Substitutions in a minibinder against CapF

The target is the capsular polysaccharide assembling protein CapF C-terminal domain-containing protein from a Bacillota bacterium.

Target sequence: MAMELVIREELAVHEDVRGILYEIFDPGVLMGRGFGQIYCVVARPGHIRGNHRHHRKTETFVAVNGRGQLVCWVDAQCEPQEDPQAVTVPLDGTRPERIIVLPGVFHRVVPEGDADAGGGDANDGALIFLALTDEKFNPDDPDTEPWNFGDGSKSSGKI

Starting binder: GRERRELTDEQNDQFFEAAIRALSIALARIREKGIPFDDKLLEFFIRLIKLINKFADGEADVDDVEDFEKNFSDALKEYGLDDDDFDFDFDQ

Folding the sequences together gives this model.
């Protein structure tokens, strides 16, 4: 009996004579179920984002450029590759997909690519993704628990 | 100073929905046309996202909407994205 850590949803597709529209977020649903914030995150190769969990927030990720991996796990006391519940989901700017990370789930975003190859150029090759939260960031109660296993863990900001 | 021109709650909700839809359409067109994500396009999306967050917080006013409409129209023309795909009902 495995718990589901993430929900993967294909974006709704609307087609007419002008082209194809992918519905990134449903504005009617957002207005009805509580909107926190949207972030646009540039994640350059060699720079992991996240590495934490939220106990109240649900987060939705949509890649818009580049490629990376979203690694999700639950055991605070092991590396994600040692957690039997862990999942790794591709973040790919060419896929019409959103990925919803449930509360309590540790997550990190690992951009693809070599840090030496593209780190100095603007957003060339960078993973760019949108992150939506259902609760606004509150610096007095950020709902962000860093993953503190091992020496090199770094929690990155608000998502 | 200038007088603050506030949005009604209904106007704020309408602009929020329009801005979310504009984000979706712009991303779809960028993917369809293969437009590279350069710094200028990234700045455009950051501005749109800041405005969406202002609507969500109830902090946007008429000046924010007017500034966005001008900047958004300019960006659409620059990137060859058609204004007709973005049906904002901002006339009130």
């Amino acid at each position: 009996m495995a718990m589901e850590l993430v929900i993967r949803e294909e974006l709704a597709v609307h087609e007419d004579v002008r082209g194809i529209l992918y519905e990134i977020f449903d504005p009617g649903v957002l207005m009805g179920r509580g909107f926190g914030q949207i972030y646009c995150v540039v994640a350059r190769p060699g720079h992991i984002r996240g590495n934490h969990r939220h106990h109240r927030k649900t987060e939705t990720f949509v890649a818009v450029n580049g490629r990376g991996q979203l690694v999700c796990w639950v055991d605070a006391q092991c590396e994600p590759q040692e957690d039997p519940q862990a999942v790794t989901v591709p973040l790919d700017g060419t896929r019409p997909e959103r990925i919803i990370v449930l509360p309590g789930v540790f997550h990190r975003v690992v951009p693809e690519g070599d840090a030496d190859a593209g780190g100095g150029d603007a957003n060339d090759g960078a993973l760019i993704f949108l992150a939506l939260t259902d609760e606004k960031f509150n610096p007095d109660d950020p709902d962000t628990e860093p993953w503190n296993f091992g020496d090199g863990s770094k929690s990155s900001g608000k998502i | 100073g200038r007088e603050r021109r506030e949005l009604t709650d209904e106007q704020n909700d309408q602009f929020f929905e329009a801005a979310i839809r504009a984000l979706s359409i712009a991303l779809a067109r960028i993917r369809e046309k293969g437009i590279p994500f350069d710094d200028k396009l990234l700045e455009f999306f950051i501005r749109l996202i800041k405005l969406i967050n202002k609507f969500a917080d109830g902090e946007a006013d008429v000046d924010d909407v007017e500034d966005f409409e001008k900047n958004f129209s300019d960006a659409l023309k620059e990137y060859g994205l058609d204004d007709d795909d973005f049906d904002f009902d901002f006339d009130q």

Every structure here, and every verdict on whether binding rises, falls or holds, is computed rather than measured.

What does Phe16→Leu/Ser24→Ala/Ile49→Leu do to the starting binder? Phe16 rests on target Met31 and Phe35, Ser24 hydrogen-bonds to the backbone of target Ile24, and Ile49 meets target Ile38 and Cys40.

Prediction: Binding is reduced, so the start remains the running best. Leu49 adds target Tyr39, but Leu16 loses Phe35 and Ala24 cannot make the hydrogen bond. Either loss may matter.

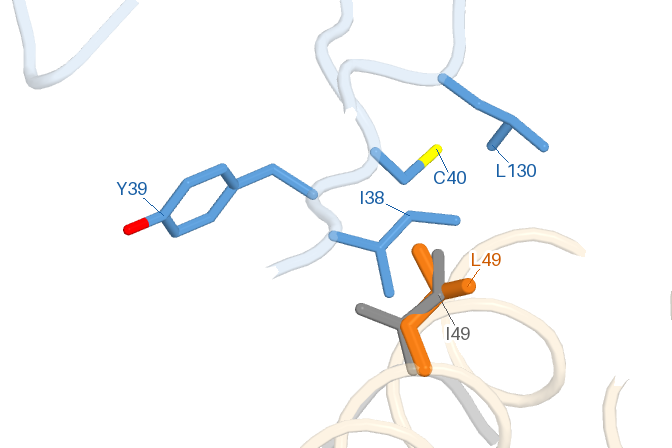
Ile49→Leu near target Ile38, Tyr39 and Cys40, with the old side chain gray, the new one orange and target residues blue. Throughout, dashed lines are the polar contacts of just the one model drawn; the discussion ignores those that don't recur across predictions.

How does Ile25→Leu/Asp39→Glu/Leu42→Gln fare? Ile25 contacts target Leu21, and in the second helix Asp39 grazes target Asn123 while Leu42 lies against target Val42 and Ile128.

Prediction: Binding is greatly reduced, and the variant is dropped. Leu25 only brushes Leu21, and Gln42 loses Ile128. A polar amide probably suits that greasy patch poorly.

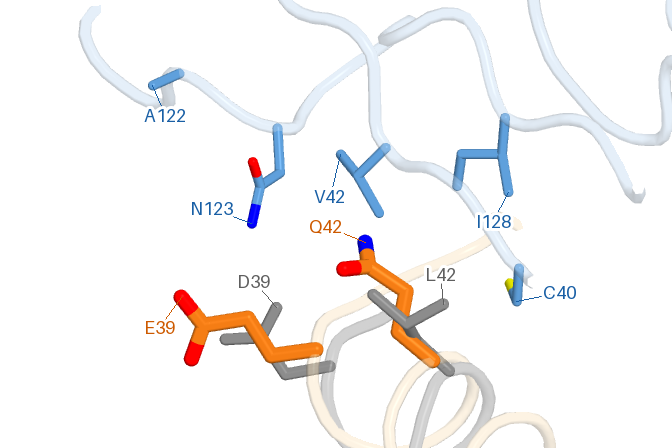
Leu42→Gln and Asp39→Glu near target Val42, Asn123 and Ile128.

What follows from Phe16→Trp/Asp38→Gln/Asp85→Glu? Phe16 touches target Met31 and Phe35. In the binder's loops, Asp38 skims target Asn123 and Asp85 forms a salt bridge with target Arg18.

Prediction: Binding is essentially unchanged, and the start stays. The larger Trp16 ring adds target Pro27 and Leu30, while Glu85 loses the salt bridge. The two effects may cancel.

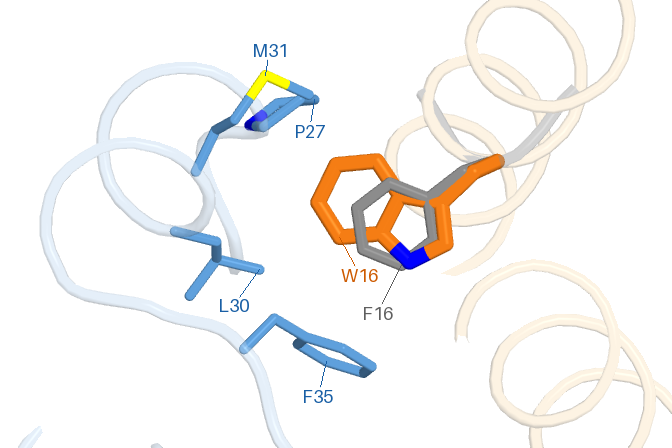
Phe16→Trp beside target Pro27, Leu30, Met31 and Phe35.

What about Phe37→Glu/Ile52→Ala/Asp57→Asn? Phe37, in a loop, covers target Val64, Asn65 and Ile128. Ile52 touches target Phe35, and Asp57 pairs with target Lys136.

Prediction: Binding is sharply reduced, and nothing is kept. The variant cannot be placed reliably, so its contacts are unknown. Putting a charge on a largely hydrophobic patch is a plausible cause.

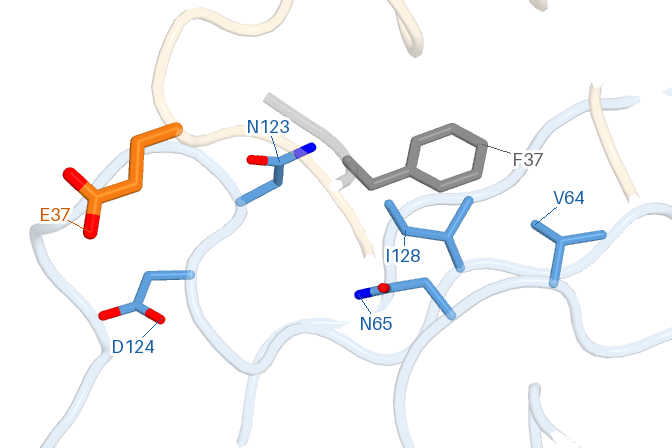
Phe37→Glu, laid onto the earlier pose, near target Val64, Asn65 and Ile128.

How does the first helix take Glu17→Lys/Ser24→Ile/Glu32→Asn? Glu17 grazes target Pro27 and Met31, Ser24 bonds to the backbone of target Ile24, and Glu32 brushes target Gly19 and Ile20.

Prediction: Binding is improved, making this the running best. Binder Ile24 settles on target Leu21, as do binder Phe86 and Phe88. Asn32 hydrogen-bonds to the backbone of target Ile20, and binder Glu59 gains a salt bridge to target Lys136. These gains seem to outweigh several lost contacts, though no single substitution can be credited.

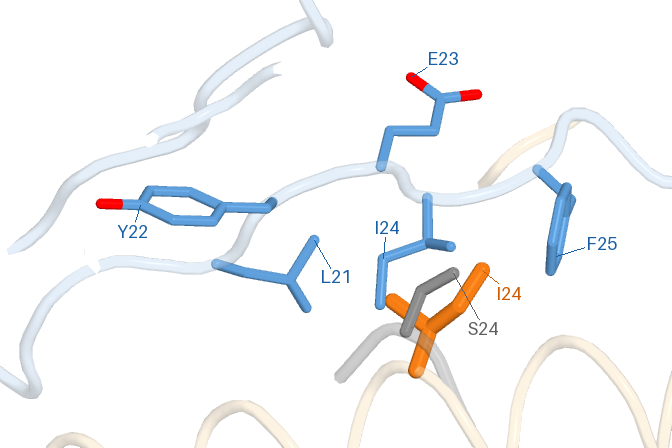
Ser24→Ile beside target Leu21, Tyr22 and Ile24.

What does Lys17→Asn/Leu27→Met/Glu59→Ser do to this design? Lys17 has no lasting target contact, Leu27 touches target Val64, and Glu59, in a loop, pairs with target Lys136.

Prediction: Binding is much reduced, and the variant is discarded. Met27 adds target Ile24 and Leu130, but the salt bridge goes, as does a hydrogen bond from the binder's Phe37 backbone to target Asn123. Extra packing apparently cannot compensate.

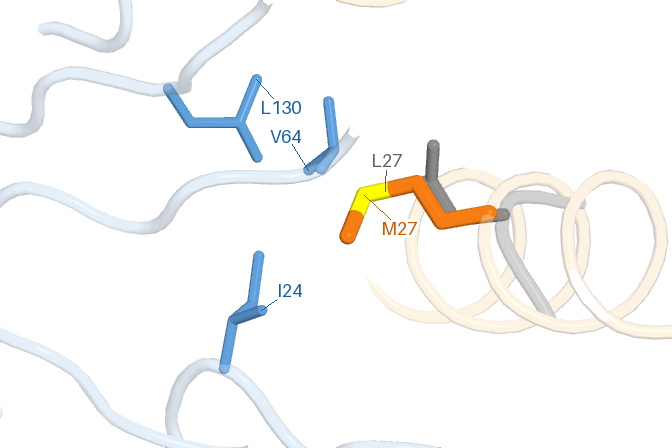
Leu27→Met among target Ile24, Val64 and Leu130.

And Leu27→Ile/Ala56→Gly/Asp57→Asn? Leu27 meets target Val64, while at the end of the second helix Ala56 touches target Phe35 and Asp57 pairs with target Lys136.

Prediction: This trial improves binding and becomes the running best. Ile27 reaches target Ile24 as well as Val64, Gly56 eases off Phe35, and Asn57 trades the salt bridge for a hydrogen bond to the backbone of target Gly36. With binder Glu59 already serving Lys136, a second acid may be unnecessary.

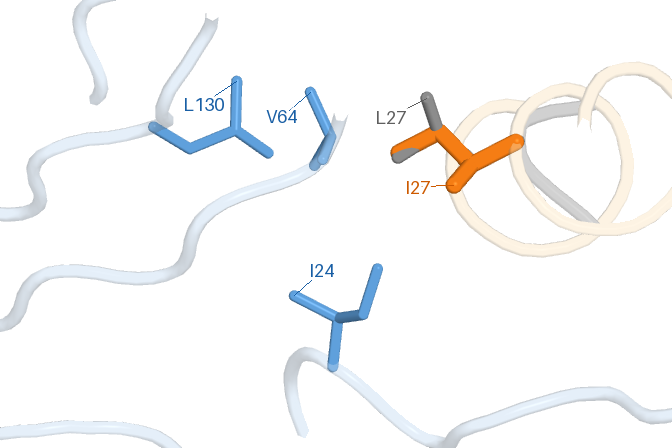
Leu27→Ile among target Ile24, Val64 and Leu130.

What comes of Glu3→Gly/Asn12→Gln/Asp38→Ser? Only Asp38 touches the target, lightly, at Asn123.

Prediction: Binding is about unchanged, so the running best stands. Ser38 merely skims target Asp121 and Asn123, and these peripheral positions probably contribute little.

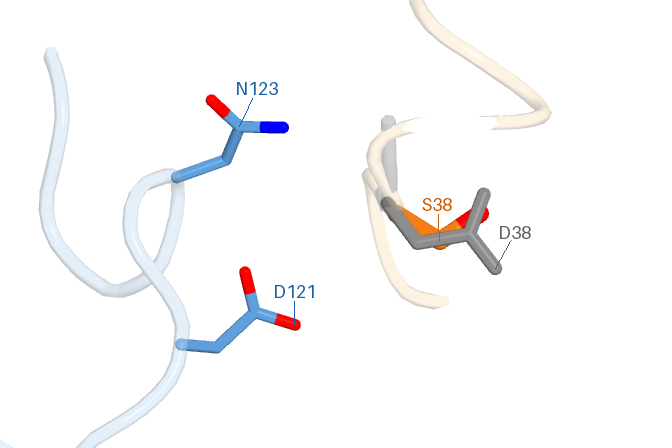
Asp38→Ser near target Asp121 and Asn123.

What is the effect of Ala22→Asp/Phe68→His/Asp91→Asn? None of the three holds a target contact.

Prediction: Binding is largely unchanged, and the variant is not adopted. The new residues also stay off the target, which likely explains the tolerance.

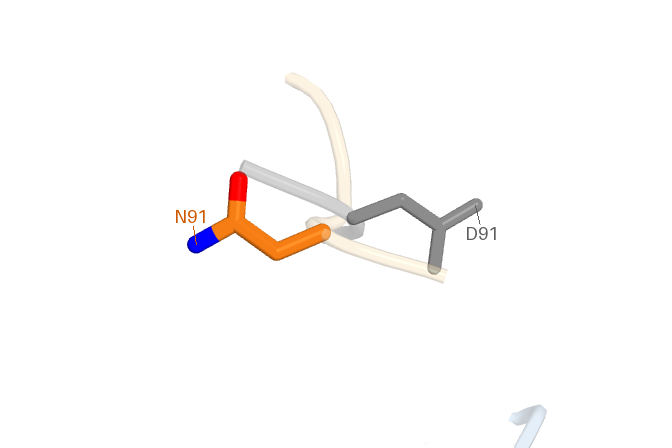
Asp91→Asn, with no target residue close enough to draw.

Where does Asp13→Met/Leu23→Met/Leu42→Met lead? Asp13 contacts target Met31, Leu23 grazes target Phe25 and Leu130, and Leu42 touches target Val42.

Prediction: The running best stays, with binding roughly unchanged. Met23 fits more closely against both partners, and Met42 adds target Ile128. Unlike glutamine, methionine keeps position 42 nonpolar, which may be enough.

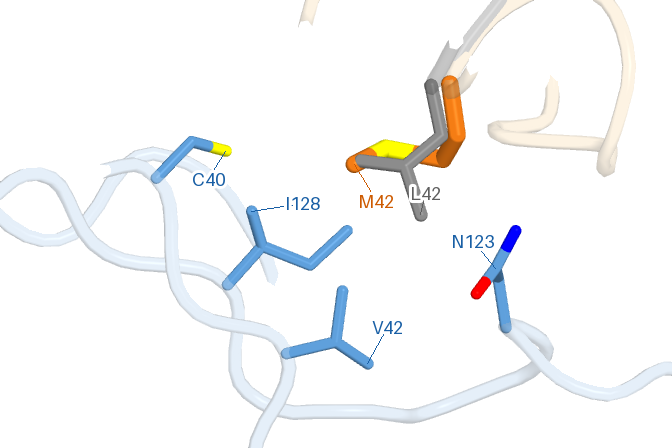
Leu42→Met beside target Val42 and Ile128.

How about Ile49→Pro/Phe86→Ile/Phe90→Trp? Ile49 lies on target Ile38 and Cys40. In the binder's tail, Phe86 now has no stable partner and Phe90 touches target Glu23.

Prediction: Binding is reduced, and these substitutions are dropped. Pro49 loses Cys40, and Trp90 leaves Glu23. Proline, lacking a backbone NH, may also distort the second helix.

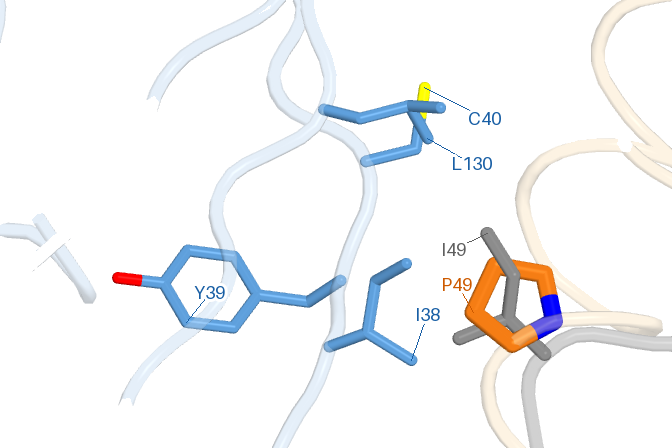
Ile49→Pro near target Ile38 and Cys40.

What happens with Asp13→Gln/Ala28→Asp/Phe37→Asp? Asp13 touches target Met31, Ala28 touches target Leu21, and Phe37 lies on target Asn65 and Ile128 while its backbone bonds to target Asn123.

Prediction: A large reduction in binding rules the variant out. The binder shifts, and although Asp28 bonds to the backbone of target Tyr22, Asp37 loses hold of the target. Both trials with an acid at 37 fare badly, suggesting that the ring matters.

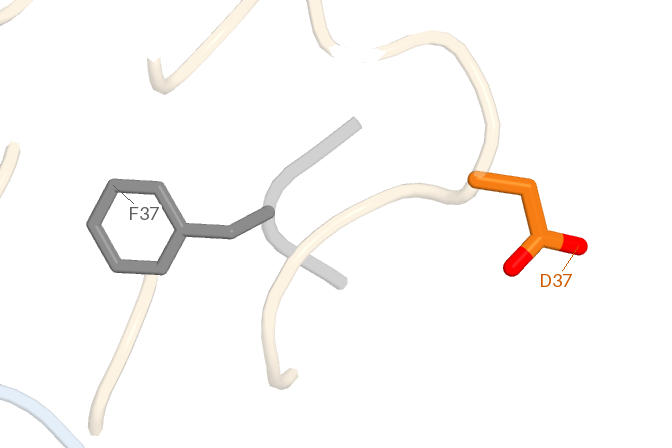
Phe37→Asp, with the old binder laid onto the new pose and no target residue close enough to draw.

What does Ala19→Leu/Asn32→Asp/Phe44→Tyr bring? Only Asn32 engages the target, touching Gly19 and bonding to the backbone of Ile20.

Prediction: Binding is reduced, leaving the running best in place. Asp32 loses both contacts. Aspartate cannot donate a hydrogen bond as asparagine does, a likely explanation.

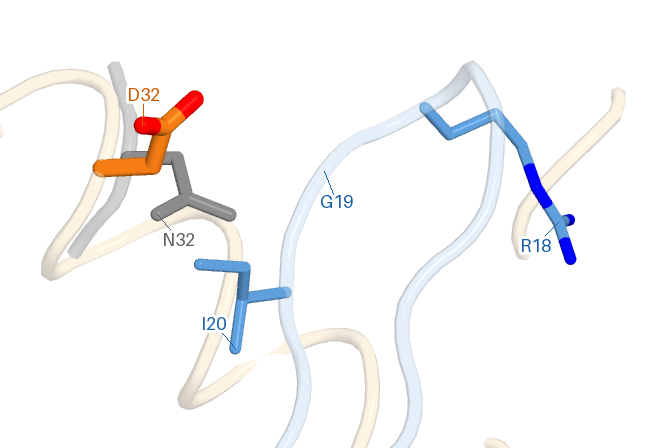
Asn32→Asp near target Arg18, Gly19 and Ile20.

How does Ile20→Val/Phe86→Leu/Phe88→Arg compare? Binder Ile20 contacts target Phe25 and Pro27, Phe86 has no regular partner, and Phe88 touches target Leu21.

Prediction: Binding is practically unchanged, and nothing carries forward. The shorter Val20 keeps only Pro27, and Arg88 leaves Leu21, so the lost contacts appear dispensable.

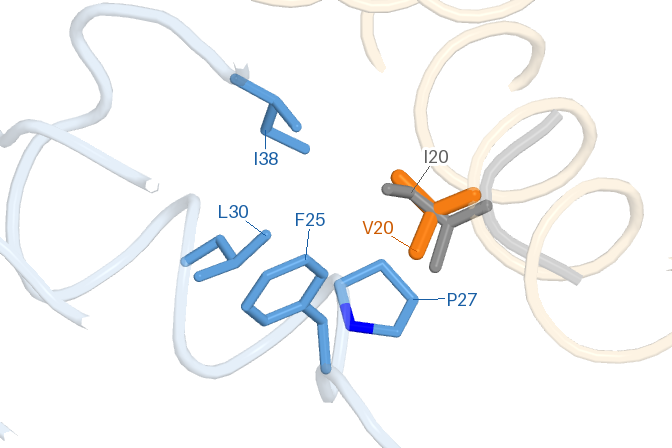
Ile20→Val near target Phe25, Pro27 and Leu30.

What results from Phe16→Trp/Ala28→Leu/Asn57→Val? Phe16 now spans target Pro27, Leu30, Met31 and Phe35. Ala28 touches target Leu21, and Asn57 bonds to the backbone of target Gly36.

Prediction: Binding is strongly reduced, and the variant is set aside with no dependable pose. Since Trp16 is tolerated in an earlier trial, crowding at 28 or loss of the amide at 57 seems likelier to be responsible.

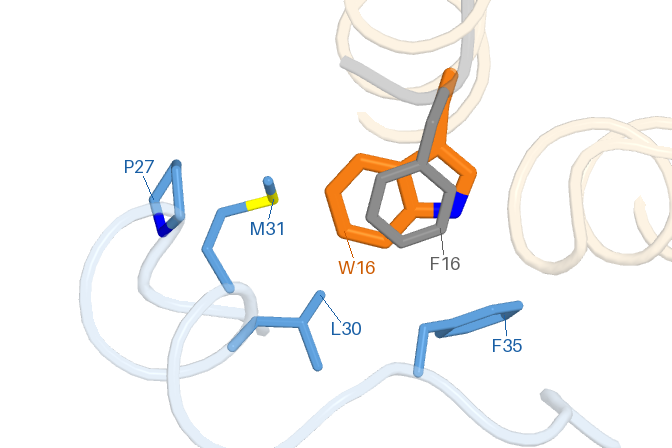
Phe16→Trp with target Pro27, Leu30, Met31 and Phe35.

What of Asn32→Asp/Asp39→Pro/Phe88→Val? Asn32 bonds to the backbone of target Ile20, Asp39 bonds to target Asn123, and Phe88 rests on target Leu21.

Prediction: The trial reduces binding and is not kept. Val88 moves to target His14, and both hydrogen bonds vanish. This second decline with Asp32 supports a need for the amide.

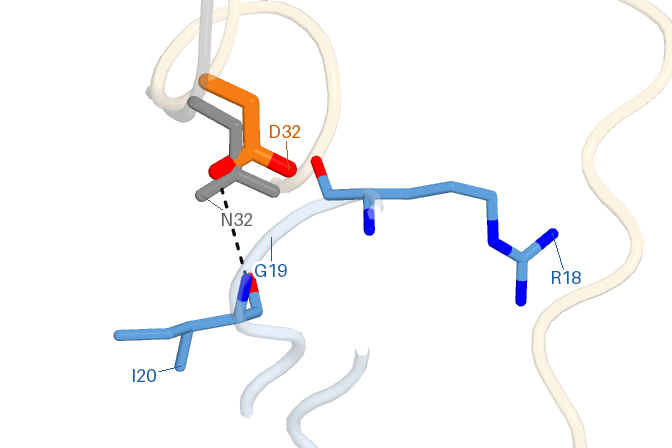
Asn32→Asp beside target Arg18, Gly19 and Ile20.

How does Phe16→Tyr/Ile25→Val/Glu59→Tyr turn out? Phe16 covers target Pro27, Leu30, Met31 and Phe35, Ile25 grazes target Leu21, and Glu59 pairs with target Lys136.

Prediction: Binding is heavily reduced, so the running best holds. Tyr16 loses Pro27, and Tyr59 leaves the target. As with Ser59, both the salt bridge and the binder's backbone bond to target Asn123 disappear, hinting that the acid helps seat the binder.

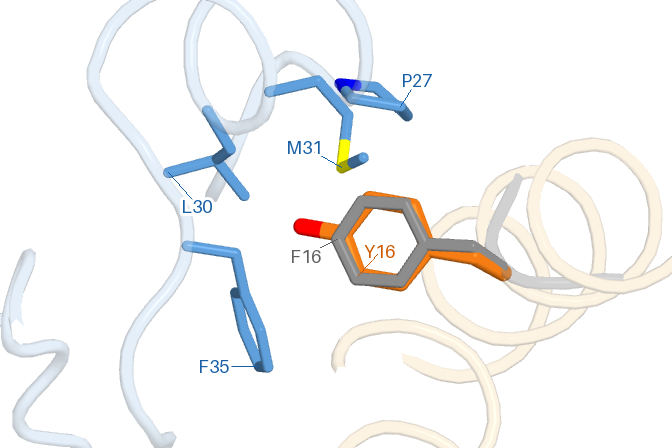
Phe16→Tyr near target Pro27, Leu30, Met31 and Phe35.

The best design overall combines Glu17→Lys/Ser24→Ile/Glu32→Asn with Leu27→Ile/Ala56→Gly/Asp57→Asn. Its predicted binding is greatly improved over the start, and its interface is modelled with confidence.

Final binder: GRERRELTDEQNDQFFKAAIRALIIAIARIRNKGIPFDDKLLEFFIRLIKLINKFGNGEADVDDVEDFEKNFSDALKEYGLDDDDFDFDFDQ

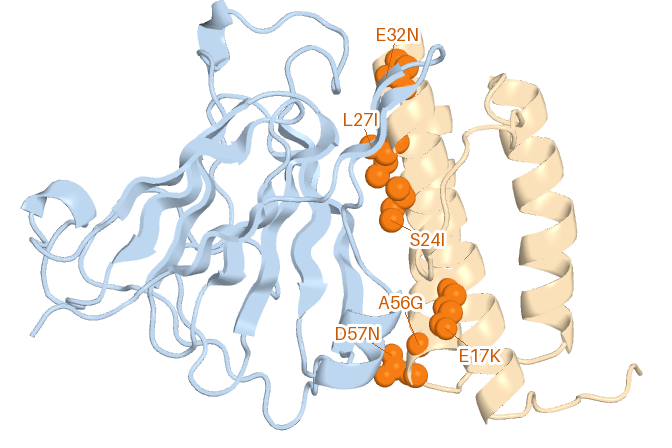
The final complex, with the target pale blue, the binder pale orange and side chains that differ from the start as orange spheres.

What does this target want? Because the substitutions come in groups, the preferences are inferred, but the predictions favor broad hydrophobic contact. On the binder, that means phenylalanine at 16 against target Met31 and Phe35, and at 37 against target Ile128. It also means isoleucine at 24 for target Leu21, at 27 for target Ile24 and Val64, and at 49 for target Ile38 and Cys40, with leucine or methionine at 42 for target Val42.

Among polar contacts, the predictions favor asparagine at binder positions 32 and 57, bonding to the backbone of target Ile20 and Gly36, and glutamate at 59 for target Lys136. They disfavor acids at 32 and 37, glutamine at 42, proline at 49, and leucine or aspartate in place of the small Ala28. Both replacements of Ile25 also occur in poor variants, although its light contact does not explain why.